The binder covers a mixed surface on a GCN5-related N-acetyltransferase from Bacillota: a helical stretch rich in acidic residues, several neighbouring strands, and two loops bearing aromatic side chains. The starting design is a 75-residue minibinder with three helices.

Target sequence: MKVLLCEDADWLLSEEAFSIYASCMFQPTYEDYKAQMEDCLTDSSVKVFVCEHRDKKTGMMVLKLSEAVAEIVGIAVSDNARRKGIGKQLIQRVMESENMESIKAQTDDDSIGFYRKCGFSDERIVIEYPDGSAVRYNCVLR

Starting binder: MSGFWSKRSLEEYEEAIEEFYEAVRSGAPLEELEEILERVKRLAVKMARNGPFSEESQELFARYYALRDILEALQ

Computed backbone of the complex, before any changes:
């Protein structure tokens, strides 16, 4: 398994990349993904990392870097790769290579277990959306 | 796992906001105003759910609530 900074714009704008990243989007469409990724590609503070296993991409992570803090914009792994701890490896590898003081993320009940296993501390918050409320967790890894 | 909203999504949201105000100014029926307002809500929620919840996310909702208040005042 390799964790790589992805600079391949054609692949990042592809439907294959969308099929990996969609699991961390709300109501995903390729059009929304493509628009977001086009913005990411023009923003020098954003980096996209991929996991490769046997020459196949199995996970993606989009980071926004600000000073010494990285924010996980989104992280997605295939169902098979999730069982192999590939998401944790993505985060650990990036912490090592980008020399950040901390990484932060915001997540939900379904994913908070993943962040806790990766060593993040978390703060539970309740967000009031116009169509209802939801629990979110502000996660930090130092 | 979450992502950030795009400039295109923000533009669509802003266009819906402007469409609501123009419809009010032109005297559009309440049913039309309700439809635009519902679209503003859906766009705000979609954007806020596709990224870390922030003060910017709260502003999307605050602007929606301001339009809702306008509509309620017209009824």
């Amino acid at each position: 398994m390799k964790v790589l900074l992805c600079e391949d714009a054609d692949w990042l704008l592809s439907e294959e990349a969308f099929s990996i990243y969609a699991s961390c989007m709300f109501q995903p469409t390729y059009e929304d993904y493509k628009a977001q990724m086009e913005d990411c590609l023009t923003d020098s503070s954003v980096k996209v990392f991929v996991c490769e296993h046997r020459d196949k991409k199995t996970g993606m992570m989009v980071l926004k870097l600000s000073e010494a803090v990285a924010e996980i914009v989104g992280i997605a792994v295939s169902d098979n790769a999730r069982r192999k701890g590939i998401g944790k490896q993505l985060i650990q590898r990036v912490m090592e290579s980008e020399n950040m003081e901390s990484i932060k993320a915001q997540t939900d009940d379904d994913s908070i277990g993943f962040y806790r296993k990766c060593g993040f501390s978390d703060e539970r918050i309740v967000i009031e959306y116009p169509d209802g409320s939801a629990v979110r967790y502000n996660c930090v890894l130092r | 796992m979450s992502g950030f909203w795009s400039k295109r999504s923000l533009e669509e949201y802003e266009e819906a906001i402007e469409e609501f105000y123009e419809a009010v100014r032109s005297g559009a029926p309440l049913e039309e105003l309700e439809e635009i307002l519902e679209r503003v809500k859906r766009l705000a929620v979609k954007m806020a759910r596709n990224g870390p919840f922030s003060e910017e996310s709260q502003e999307l909702f605050a602007r929606y609530y301001a339009l809702r208040d306008i509509l309620e005042a017209l009824q």

All structures and binding outcomes described here come from computation, and none has been measured. Each step applies its swaps to the parent, the best design so far.

## Step 1: P52N+F53Y

In the binder loop after helix 2, Pro52 rests on target Glu71 and Gln106, while Phe53 contacts target Gln106, Ile127 and Tyr129. Predicted binding is about unchanged, so the parent stays. Asn52 hydrogen-bonds to target Glu71 and the Ile72 backbone, but Tyr53 loses Tyr129; gains and losses may cancel.

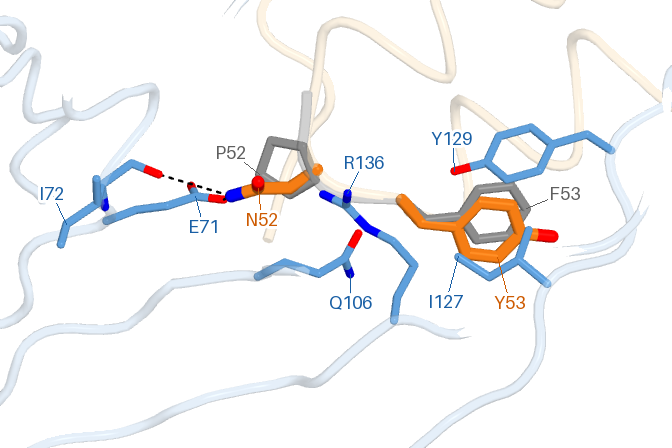
P52N+F53Y near target Glu71, Ile72, Gln106, Ile127 and Tyr129, with old side chains gray, new ones orange and target residues blue. Here and below, any dashes link polar atoms that lie close in one sampled model; the text counts only contacts that most of the models share.

## Step 2: K41A

Lys41, in binder helix 2, lies against target Pro130. The swap is predicted to weaken binding and is dropped. Alanine hardly reaches the proline and the binder shifts, suggesting that the long side chain helps seat it.

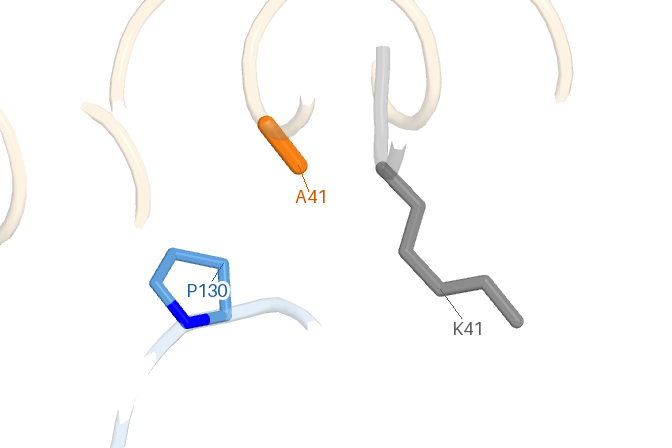
K41A beside target Pro130.

## Step 3: E34R

Glu34, in binder helix 2, has no lasting contact with the target. Reversing its charge leaves predicted binding much the same, and the parent stands. Arginine finds no partner either, which probably explains the indifference.

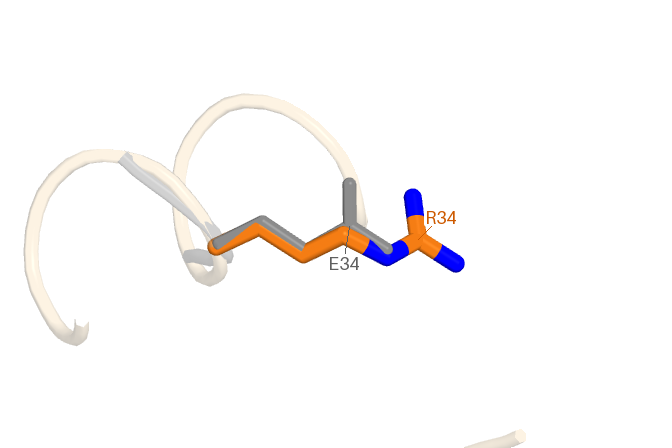
E34R, with no target residue near enough to draw.

## Step 4: V45S+F53V

Val45, in binder helix 2, touches target Pro130 and Asp131; binder Phe53 covers target Ile127 and Tyr129. Together the swaps are predicted to strengthen binding, and both are carried forward. Ser45 hydrogen-bonds to the side chain and backbone of Asp131, while Val53 preserves the old packing and a backbone hydrogen bond to target Gln106. A hydroxyl plausibly suits the acidic loop better than a methyl group, but the two contributions cannot be separated.

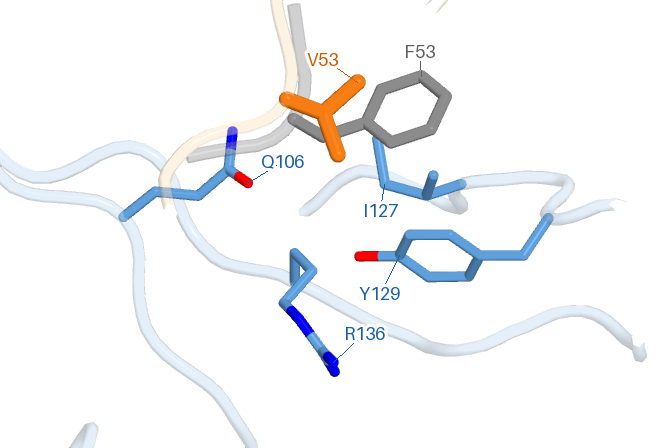
F53V with target Gln106, Ile127, Tyr129 and Arg136.

## Step 5: M1S

The binder's N-terminal Met1 only grazes target Glu71. Predicted binding holds roughly level, and the swap is not kept. Serine makes no stable contact, so there was probably little to lose.

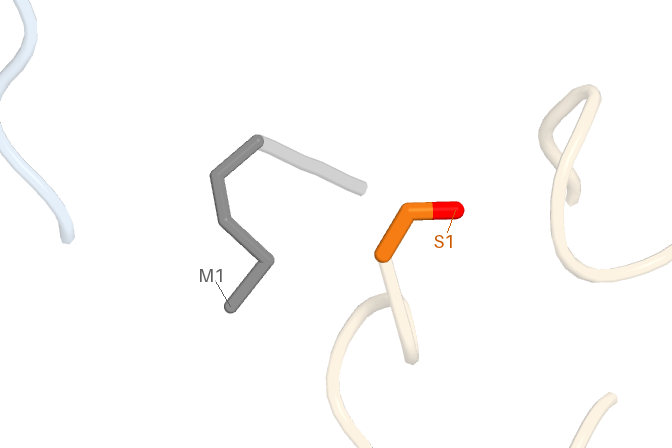
M1S, with the old binder overlaid on the new pose and no target residue close enough to draw.

## Step 6: K46T

Lys46, in binder helix 2, forms a salt bridge with target Asp32. Threonine is predicted to weaken binding sharply, so lysine stays. The short, neutral side chain merely brushes target Phe26 and Gln27, and the lost charge pair is the likely cost.

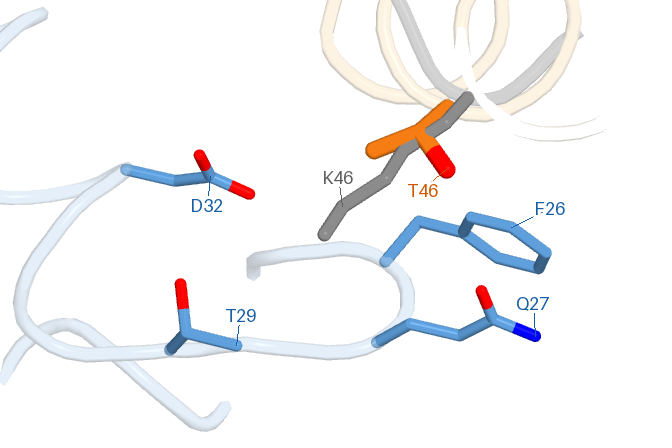
K46T with target Phe26, Gln27, Thr29 and Asp32.

## Step 7: S6N

Ser6, just before binder helix 1, sits against target Ala35. Predicted binding weakens greatly, and the swap is rejected. Asn6 touches both Ala35 and target Gln36, so the contacts do not explain the loss.

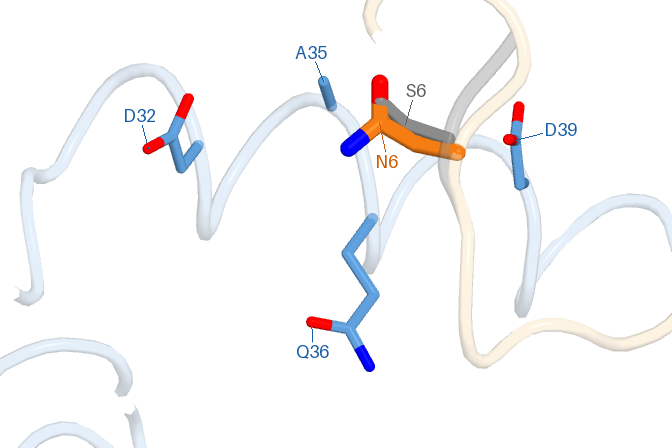
S6N with target Asp32, Ala35, Gln36 and Asp39.

## Step 8: S45N

Binder Ser45 hydrogen-bonds to the side chain and backbone of target Asp131. This swap is predicted to weaken binding, and serine remains. Asn45 still touches Asp131 but makes neither bond, suggesting that polarity helps only with the right reach and geometry.

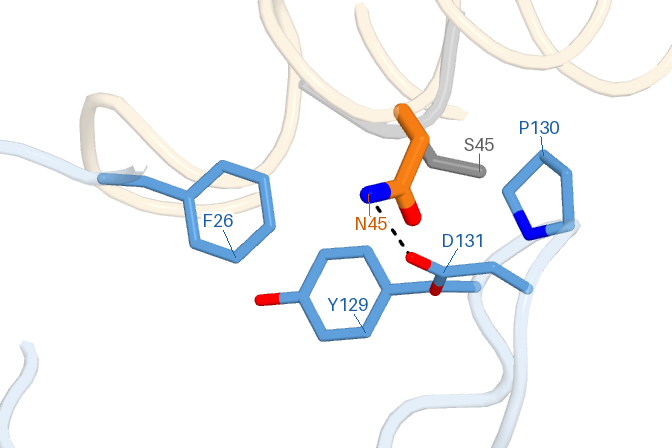
S45N with target Phe26, Tyr129, Pro130 and Asp131.

## Step 9: Y64L

Tyr64, in binder helix 3, leans on target Pro130. A large weakening of binding is predicted, and the parent is retained. Leucine still meets the proline, but binder Ser45 loses its bond to the target Asp131 side chain. Aromatic rings stack well on proline, so tyrosine may hold this loop more precisely.

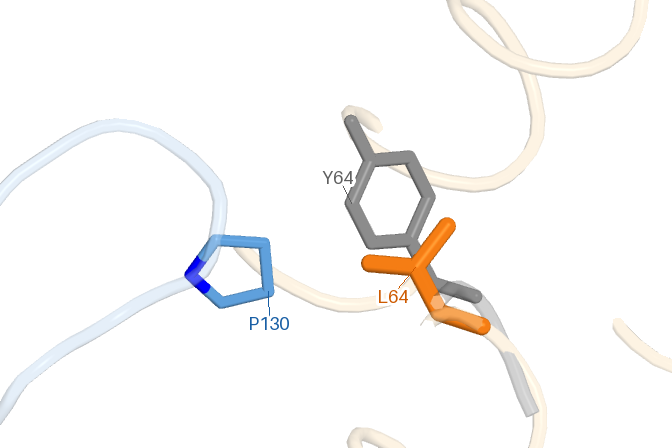
Y64L beside target Pro130.

## Step 10: N50F

Asn50, just past binder helix 2, touches target Phe26 and hydrogen-bonds to its backbone. Phenylalanine is predicted to weaken binding severely and is discarded. Its ring lies against target Asp32 instead, probably a poor trade of a hydrogen bond for nonpolar bulk beside a charge.

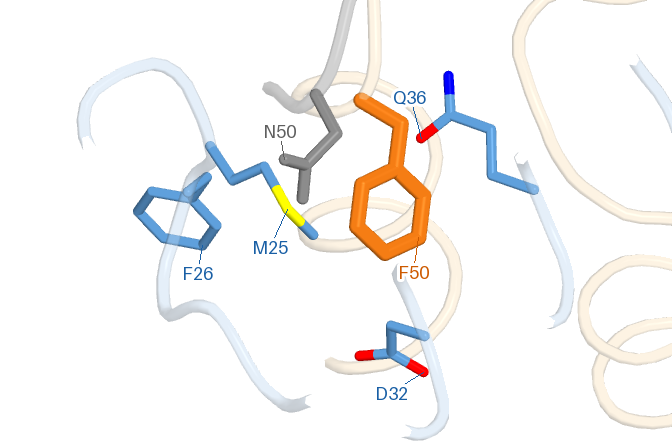
N50F with target Met25, Phe26, Asp32 and Gln36.

## Step 11: R8K

Arg8, in binder helix 1, contacts target Ala35. Lysine is predicted to strengthen binding, and this design becomes the parent. Lys8 keeps the contact and adds a salt bridge to target Glu31. Both residues are positive, so the gain likely reflects better placement of the charge.

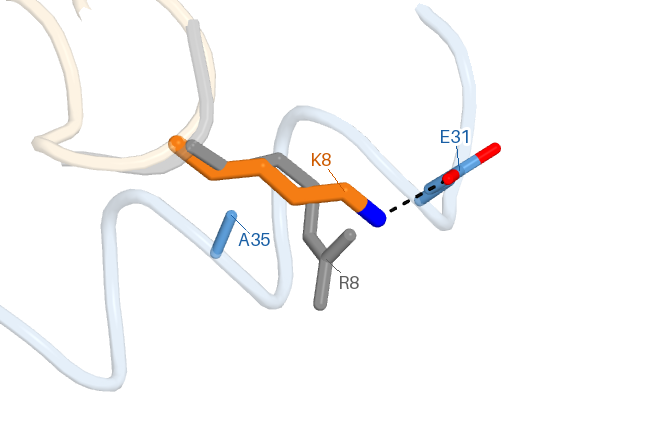
R8K with target Glu31 and Ala35.

## Step 12: A48M

Ala48, in binder helix 2, rests against target Tyr129. Predicted binding becomes much weaker, so the swap is dropped. Met48 also reaches target Pro130, but binder Ser45 loses its packing and backbone bond with target Asp131. The added bulk may wedge the helix away from the loop.

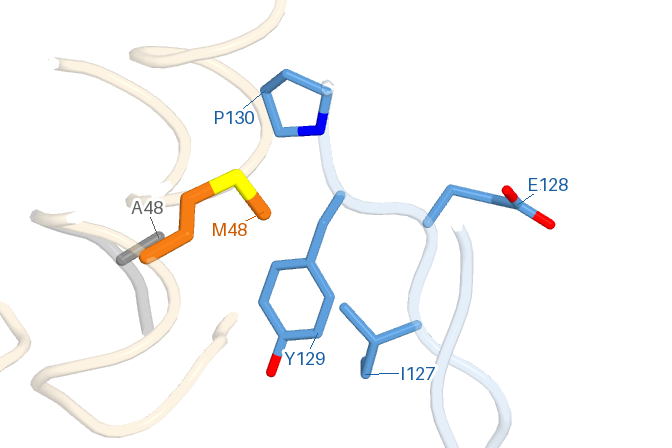
A48M with target Ile127, Glu128, Tyr129 and Pro130.

## Step 13: R49L+F61R

Arg49, in binder helix 2, lies against target Phe26 and Tyr129, pairs with target Asp131 and hydrogen-bonds to the target Gly132 backbone. Phe61, in binder helix 3, covers target Tyr129 and Pro130. The combination is predicted to weaken binding greatly and is not kept. Leu49 retains the packing without the polar bonds, Arg61 scarcely meets the target, and the binder moves. Either loss, or both, could be responsible.

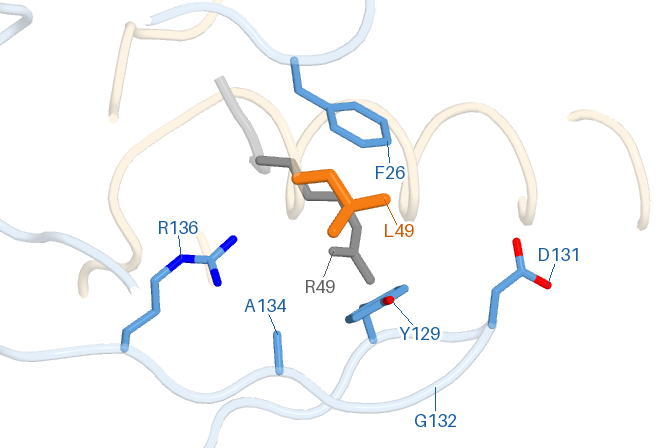
R49L with target Phe26, Tyr129, Asp131, Gly132 and Arg136.

## Step 14: A48G

This swap removes the methyl group from binder Ala48, which touches target Tyr129. It is predicted to strengthen binding and joins the parent. Gly48 only skims Tyr129, while the distant binder Phe4 leaves target Glu71 and gains target Tyr21, Met25 and Tyr33. Less bulk may let the binder settle into better hydrophobic packing, though the link is indirect.

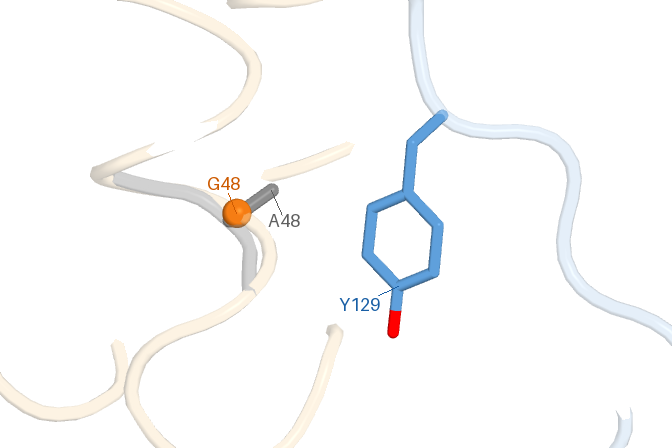
A48G beside target Tyr129.

## Step 15: K7T+V53M

Lys7, in binder helix 1, touches target Asp39 and bonds to it through its own backbone; binder Val53 contacts target Gln106, Ile127 and Tyr129. Weaker binding is predicted, and neither swap is kept. Thr7 adds a hydrogen bond to Asp39, but Met53 loses Gln106 and Tyr129, and binder Phe4 gives up its new contacts. These losses probably outweigh the gain, though neither swap can be singled out.

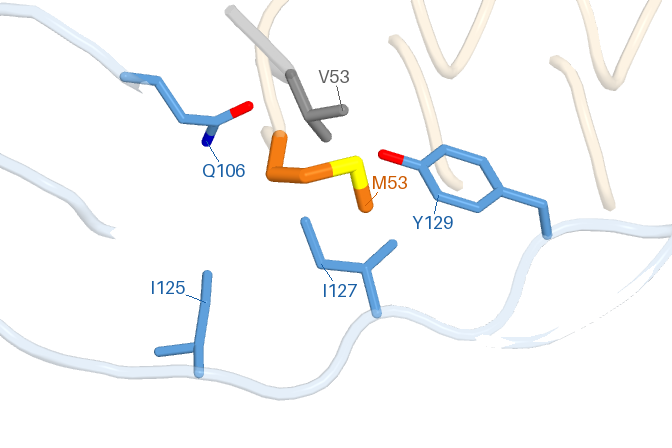
V53M with target Gln106, Ile125, Ile127 and Tyr129.

## Step 16: A44E

Ala44, in binder helix 2, lies at the fringe of target Pro130. Glutamate is predicted to weaken binding sharply, so alanine stays. Glu44 gains no partner, while binder Lys8 loses its salt bridge and binder Val53 leaves target Tyr129. Repulsion from the acidic target loop is one possible cause.

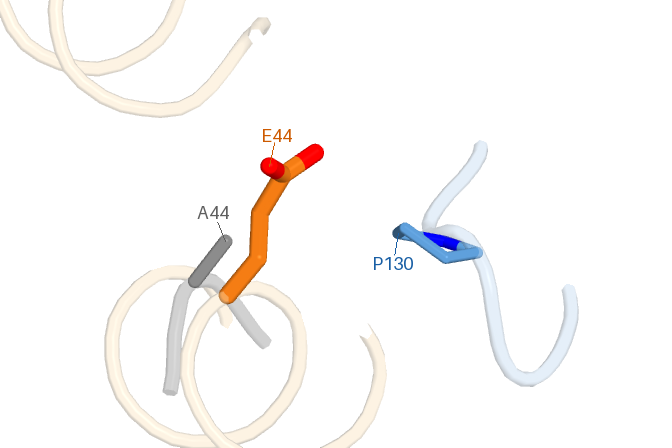
A44E beside target Pro130.

## Step 17: K8N

Binder Lys8 pairs with target Glu31. With asparagine, predicted binding weakens greatly, and the parent stands. Asn8 makes only glancing contact with target Ala35, and binder Phe4 loses target Met25 and Tyr33. The result fits the inference that this position needs a well-placed positive charge.

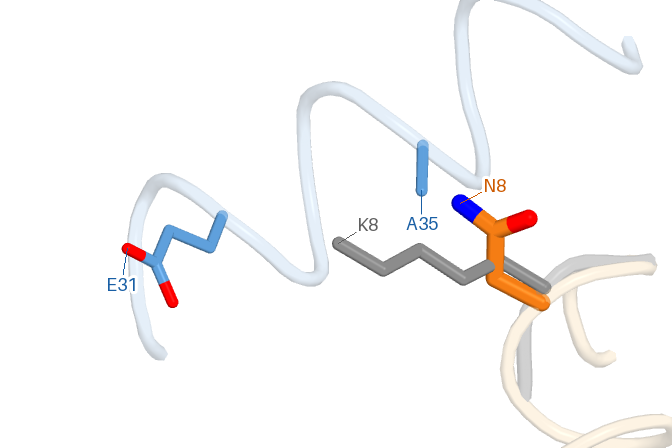
K8N with target Glu31 and Ala35.

## The resulting design

The best design is the parent from step 14, carrying R8K+V45S+A48G+F53V. It is predicted to bind far more strongly than the start, and its interface is modelled with confidence.

Final binder: MSGFWSKKSLEEYEEAIEEFYEAVRSGAPLEELEEILERVKRLASKMGRNGPVSEESQELFARYYALRDILEALQ

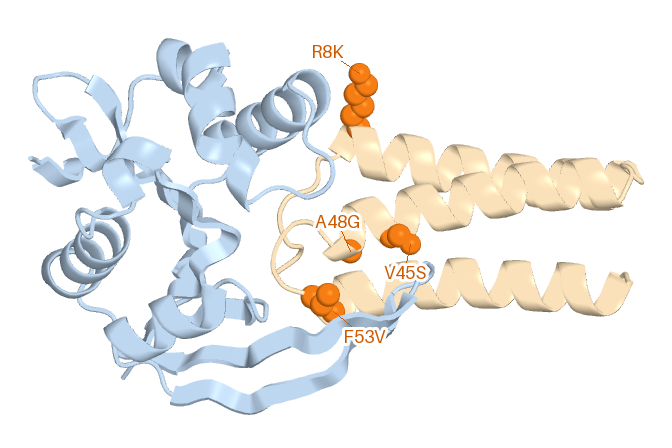
The final complex, with the target pale blue, the binder pale orange and side chains that differ from the start as orange spheres.

## What this target wants from a binder

Along the target's acidic helix, the predictions favor binder lysines at 8 and 46, paired with target Glu31 and Asp32. Nearby, the best model has binder Phe4 in a hydrophobic patch, a small serine at binder position 6, and binder Asn50 bonded to the target Phe26 backbone.

Around the target loop from Tyr129 to Asp131, the favored binder offers the aromatic rings of Phe61 and Tyr64, the long chain of Lys41, and polar bonds from Ser45 and Arg49. Its Gly48 leaves room, and its Val53 meets the adjoining strands. Support for binder positions 49, 53 and 61 comes only from paired swaps.

The predictions disfavor bulkier residues at binder positions 6, 48 and 50, an acid at 44, leucine at 64, and short neutral replacements for the lysines at 8, 41 and 46. Added contacts alone do not ensure stronger predicted binding, particularly when existing hydrogen bonds are lost.